# Variants of a minibinder against a clostridial acyl carrier protein

Target, acyl carrier protein from Clostridia: MTAKDLRDRIESLCTHVLFEYNEKECGVDPFNAKHFDVWCGDDFMEAHSIDEVMKTPFFDGKALEDIVDLLENVEGM

Starting minibinder, 87 residues: NSLKTATDADVERAVEEFRRATTARRGTVRVEMPDGVAEVEVIRRGNRFHMTFRDAEGDIANAAAHLDADGEIVPTVESVEFRKPPQ

Modelled complex:
């Protein structure tokens, strides 16, 4: 899975994206193009664009687009 | 300008039905909506619930909720629009 593939899946707004990173349960809840909830373990943020989802260094100080190859058990509903 | 949404009440009912029906991490429940029954896939992770509503026409709405410190169900968003799934 590439970062573009993950971005496209989230931006479609039709599935939650769930995964594990650094042994923490994480995910993205895409509600609309301007509202995504992003979480990882006990950390949480509200993002207002797909770029914010992909580029904010939220995952242990790293952006989602930079850790795609390290995600485990990636699933959607 | 939204035509159809899943409301806070719909989300609360889905979480309540899921909790009544199973203790599993994942399950499907039914929620009655004005235009028919929606099937709702629910995944529970701790105190968070992730839901995908699928209405009678096959349109999708993604929702989420959590339990607060008092155990009350708190929908994450006020309403969620149904969308045609991607092709």

The site comprised a target loop from Leu13 to His16, neighbouring strands bearing Leu18, Phe31 and Trp39, and acidic residues including Glu25 and Glu75. The binder met it with strands and loops. All structures and outcomes were computed, and none was measured experimentally.

## Val77 to Pro

Changing Val77 to Pro in a binder loop was predicted to be advantageous, and gave the new working design. Valine had rested against target Phe31, whereas proline made no consistent contact in this model. The benefit may have been indirect, through a stiffer loop.

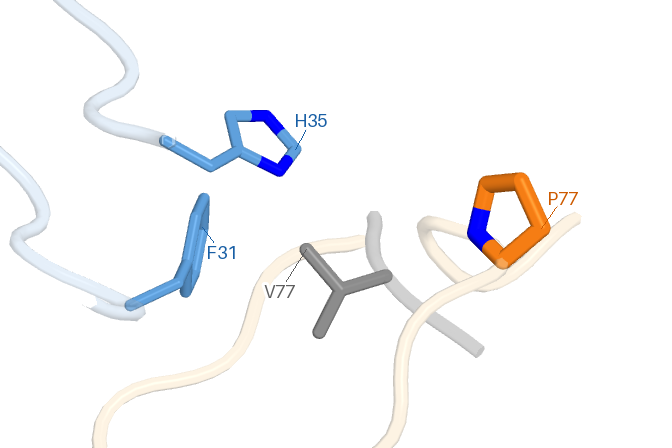
Val77 to Pro near target Phe31 and His35, with the old side chain gray, the new one orange and target residues blue. Throughout, dashed lines are the polar contacts of just the one model drawn; the text counts only contacts that most of the models share.

## Glu78 to Leu

Glu78 to Leu, in the same loop, was predicted to be tolerated, without gain, and was not kept. Hydrogen bonds to target Asn32 and His35 disappeared, perhaps offset by binder Pro77 settling against target Phe31 and His35.

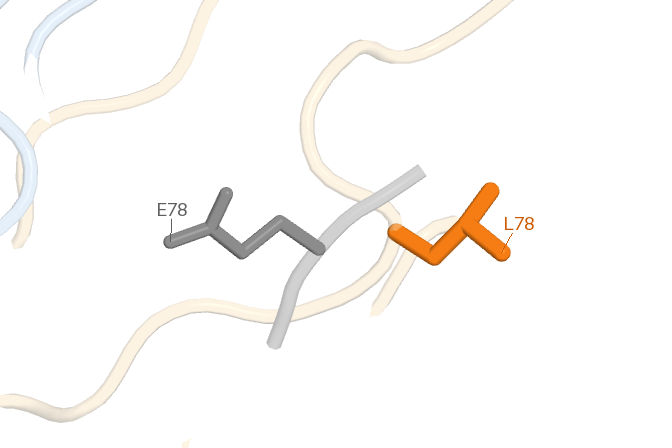
Glu78 to Leu, with the old binder laid onto the new pose.

## Arg48 to Tyr and Ala63 to Trp

Together, Arg48 to Tyr in strand 4 and Ala63 to Trp in strand 5 were predicted to be harmful. The original residues had only grazed target Phe44 and Phe31, respectively. The bulkier variant could not be placed reliably, so contacts offered no explanation.

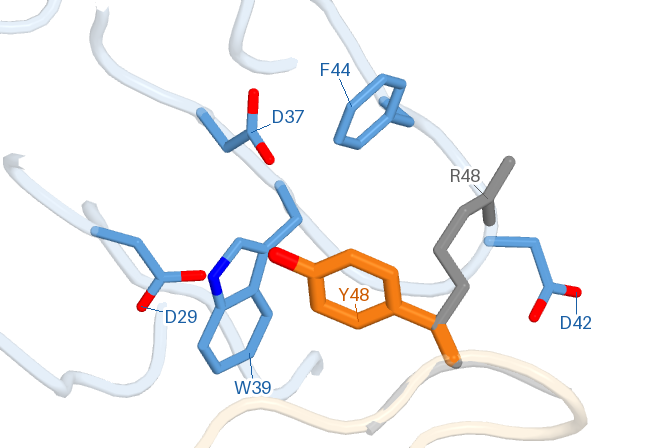
Arg48 to Tyr, laid onto the earlier pose, near target Asp37, Trp39 and Phe44.

## Arg45 to Thr

Predicted affinity rose sharply with Arg45 to Thr in strand 3, which was retained. Threonine still lay against target Trp39, while binder Arg48 took over the hydrogen bond to the target's Gly41 backbone and also reached Trp39. The shorter side chain probably made room for Arg48.

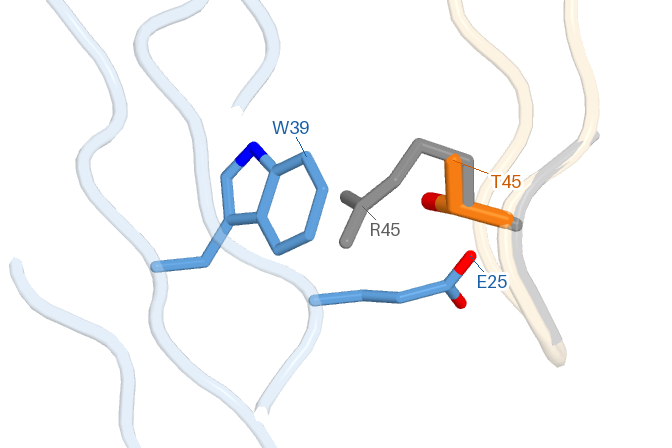
Arg45 to Thr near target Glu25 and Trp39, with the old binder laid onto the new pose.

## Arg48 to Ile

Arg48 to Ile was predicted to destabilize the complex greatly. Isoleucine touched target Phe44 instead of Trp39 and Gly41. Its short hydrocarbon side chain lacks arginine's reach and hydrogen-bond donors, a likely cause of the loss.

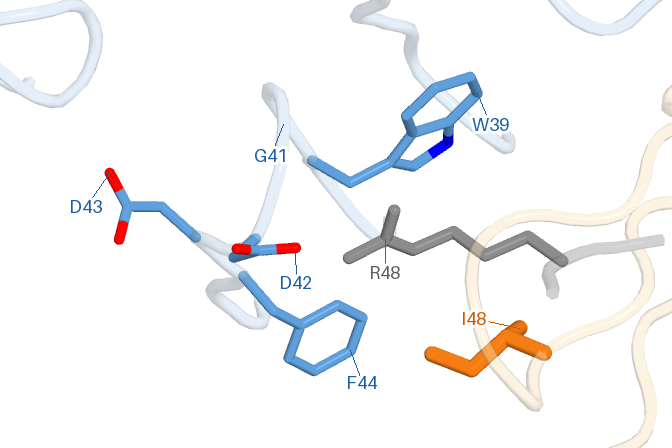
Arg48 to Ile near target Trp39, Gly41 and Phe44.

## Arg26 to Asn and Ala63 to Lys

Pairing Arg26 to Asn in strand 2 with Ala63 to Lys was predicted to be very damaging. Position 26 lost its salt bridge to target Glu75, position 63 lost its backbone hydrogen bond to target His16, and the binder shifted. Either change could have been responsible.

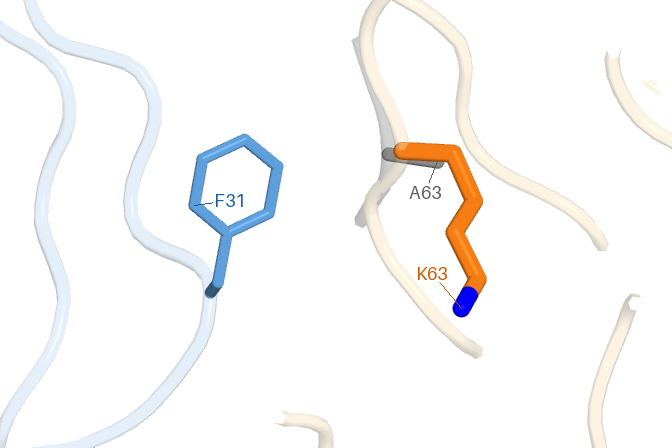
Ala63 to Lys beside target Phe31.

## Asn62 to Arg and Ala63 to Gly

With Asn62 to Arg and Ala63 to Gly, both in strand 5, predicted affinity fell steeply. Arginine kept asparagine's hydrogen bonds to the target backbone at Leu13 and Pro30 and added one at Cys14. However, the pose moved, Gly63 lacked the bond to target His16, and binder Arg48 left target Trp39 and Gly41. These losses apparently outweighed the gains.

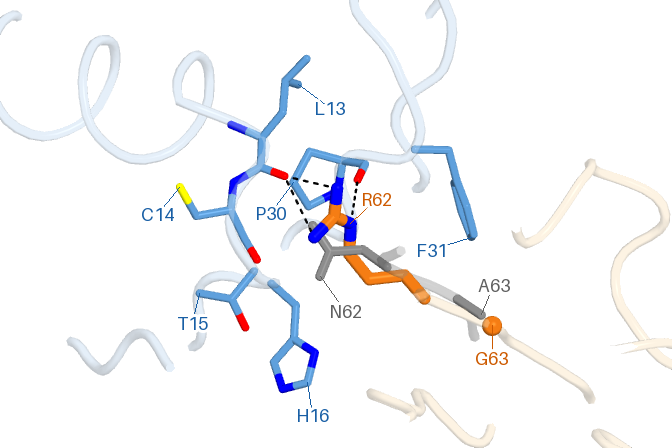
Asn62 to Arg and Ala63 to Gly near target Leu13 through His16, Pro30 and Phe31.

## Arg25 to Lys and Thr45 to Arg

This round combined Arg25 to Lys, in a loop, with the reversal Thr45 to Arg, and was predicted to be strongly harmful. Lysine did not maintain the salt bridge to target Glu75. Arg45 contacted target Glu25 and Trp39, while binder Arg48 lost its bond to target Gly41, consistent with competition between the arginines.

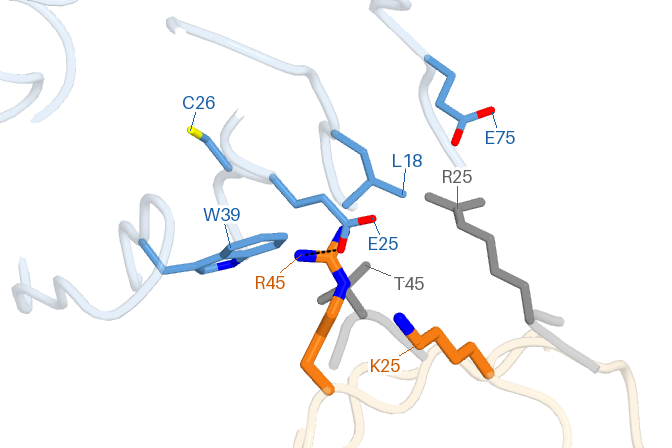
Thr45 to Arg and Arg25 to Lys near target Glu25, Trp39 and Glu75.

## Asn62 to Thr

Asn62 to Thr caused a large fall in predicted affinity. Threonine touched target Thr15 and His16 and kept the hydrogen bond to Pro30, but not that to Leu13. Binder Arg48 again released target Gly41. A short side chain branching near the backbone may have fitted poorly.

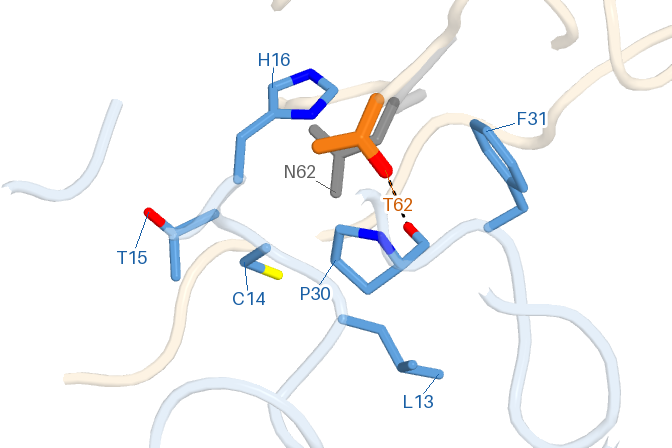
Asn62 to Thr near target Leu13, Thr15, His16 and Pro30.

## Met51 to Leu and Asn62 to Leu

Met51 to Leu in strand 4 and Asn62 to Leu were jointly predicted to stabilize the complex, and both entered the working design. Position 51 kept its backbone hydrogen bond to target His16. Leu62 exchanged hydrogen bonds for packing against target Cys14, Thr15, His16 and Pro30, suggesting that this patch suited a nonpolar group.

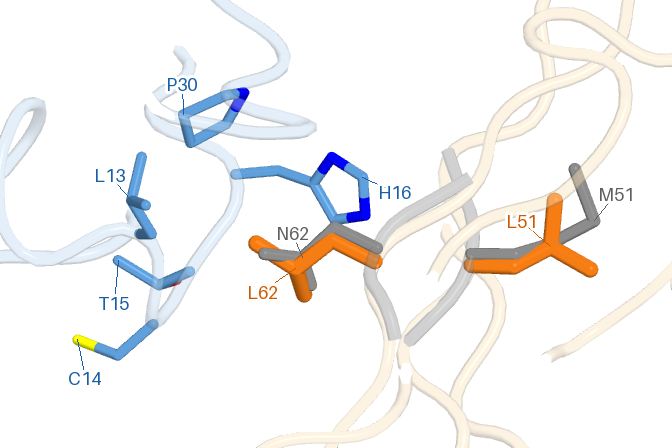
Asn62 to Leu and Met51 to Leu near target Leu13 through His16 and Pro30.

## Arg25 to Asp

The charge reversal Arg25 to Asp was predicted to be harmless, but offered no advantage and was not adopted. It removed a salt bridge to target Glu75, which therefore appeared dispensable, perhaps because binder Arg26 engaged the same glutamate.

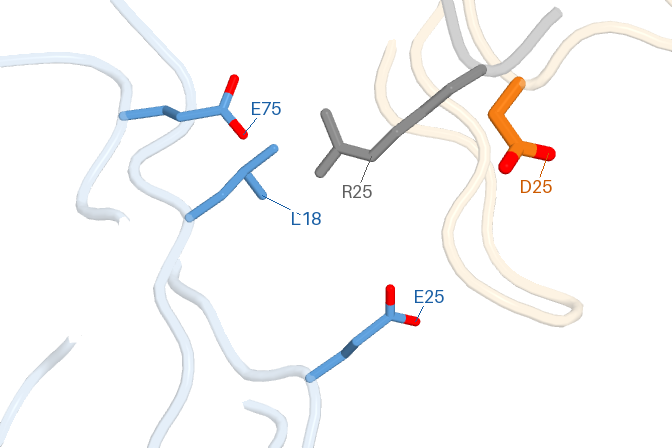
Arg25 to Asp near target Leu18, Glu25 and Glu75.

## Leu62 to Asn

Reverting Leu62 to Asn lowered predicted affinity. Hydrogen bonds to the target backbone at Leu13 and Pro30 returned at the expense of leucine's broad packing. Because binder Leu51 remained, this round isolated a benefit of Leu62, which stayed.

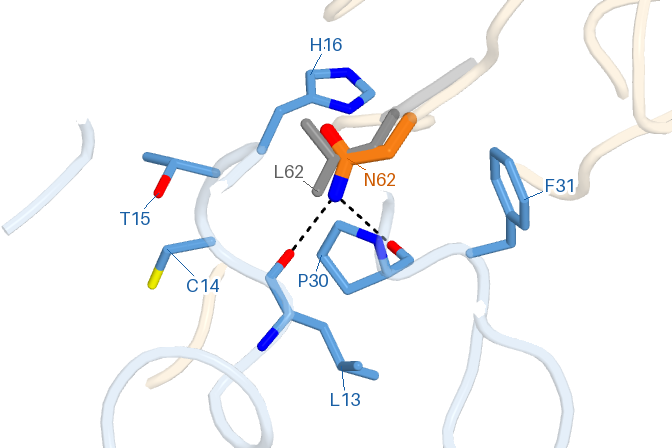
Leu62 to Asn near target Leu13 through His16 and Pro30.

## Leu51 to Phe

Leu51 to Phe was predicted to be highly damaging. The backbone bond to target His16 survived, but binder Val80 and Arg83 parted from target Phe31 and Leu13, respectively. The ring may have disturbed the binder's own packing, as its direct contacts did not explain the result.

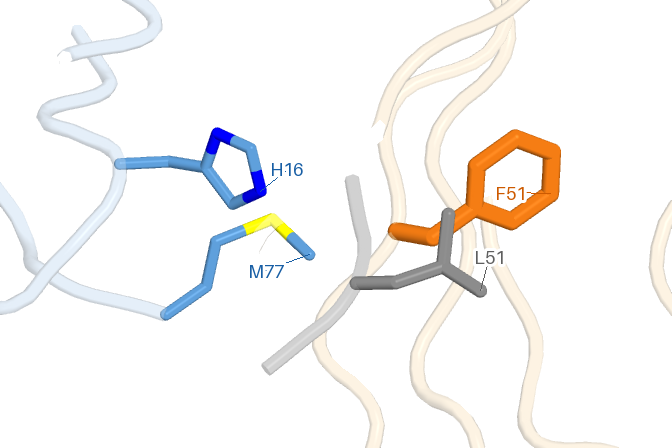
Leu51 to Phe near target His16 and Met77.

## Leu62 to Phe

Predicted affinity dropped sharply with Leu62 to Phe. The ring extended leucine's contacts to target Leu13 and Phe31, but binder Ala63 lost its backbone bond to target His16. The extra bulk may have pushed strand 5 away from the target loop.

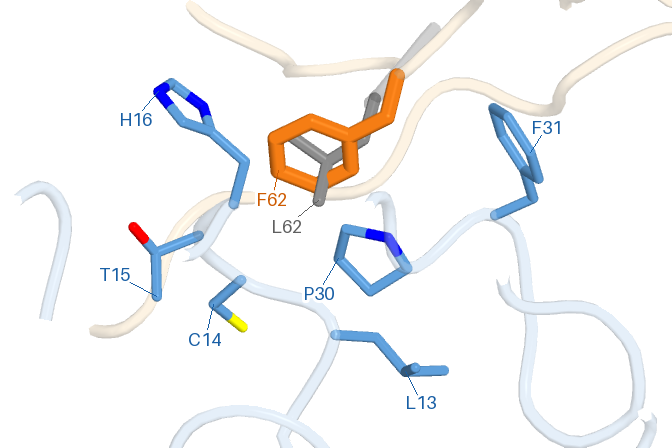
Leu62 to Phe near target Leu13 through His16, Pro30 and Phe31.

## Ile43 to Asp and Arg48 to Leu

Ile43 to Asp in strand 3, combined with Arg48 to Leu, was predicted to destabilize the complex. Leu48 preserved contact with target Trp39, but position 43 moved from target Leu18 to Met77, and binder His50 also lost touch with Leu18. A charge beside these nonpolar residues was plausibly costly, although the changes were not separated.

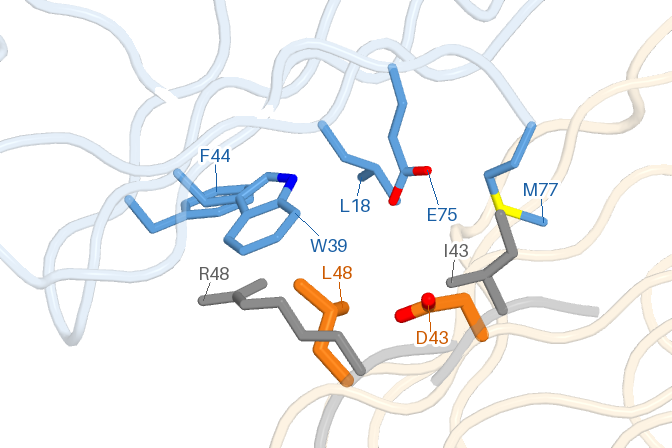
Ile43 to Asp and Arg48 to Leu near target Leu18, Trp39 and Met77.

## Ala63 to Gln and Thr76 to Arg

Ala63 to Gln and the loop change Thr76 to Arg were together predicted to be helpful, and both were kept. Gln63 retained the backbone bond to target His16. Threonine had only brushed target Phe31 and Asp37, whereas arginine formed salt bridges with Asp37 and Glu46. Charge pairing may have contributed, but neither change was examined alone.

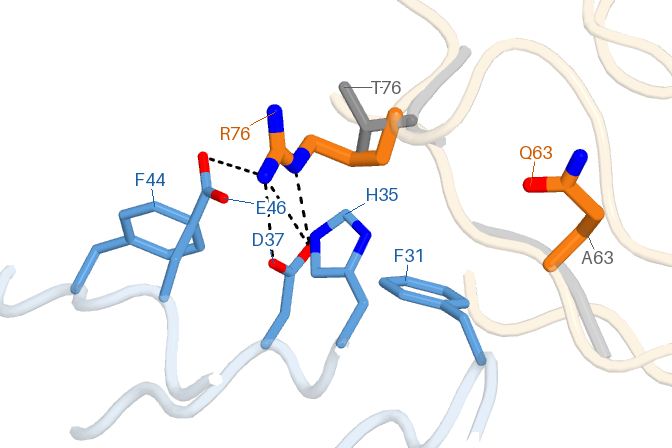
Thr76 to Arg and Ala63 to Gln near target Phe31, Asp37 and Glu46.

## What the target wants from a binder

The best design carried Thr45, Leu51, Leu62, Gln63, Arg76 and Pro77. Its interface was modelled with confidence, and its predicted affinity was far above that of the start.

Final sequence: NSLKTATDADVERAVEEFRRATTARRGTVRVEMPDGVAEVEVIRTGNRFHLTFRDAEGDIALQAAHLDADGEIVPRPESVEFRKPPQ

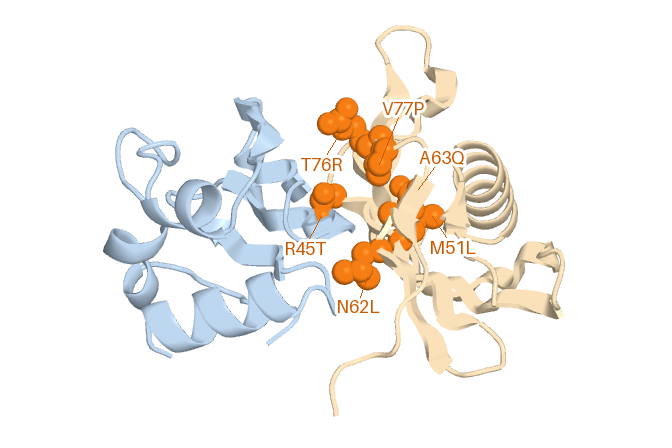
The final complex, with the target pale blue, the binder pale orange and side chains differing from the start as orange spheres.

The predictions favored backbone hydrogen bonds from binder positions 51 and 63 to target His16, with a medium-sized nonpolar leucine at 62 between that loop and Pro30. Near target Trp39, they preferred a small threonine at 45 with arginine at 48. Binder Ile43 and His50 covered target Leu18, while binder Ala64, Pro77 and Val80 covered target Phe31. Arginines at 26 and 76 met the target's acidic residues, although their individual contributions were not isolated.

The predictions argued against phenylalanine at 51 or 62, threonine at 62, arginine at 45 and isoleucine at 48, and against gaining side-chain contacts at the cost of a backbone bond to target His16.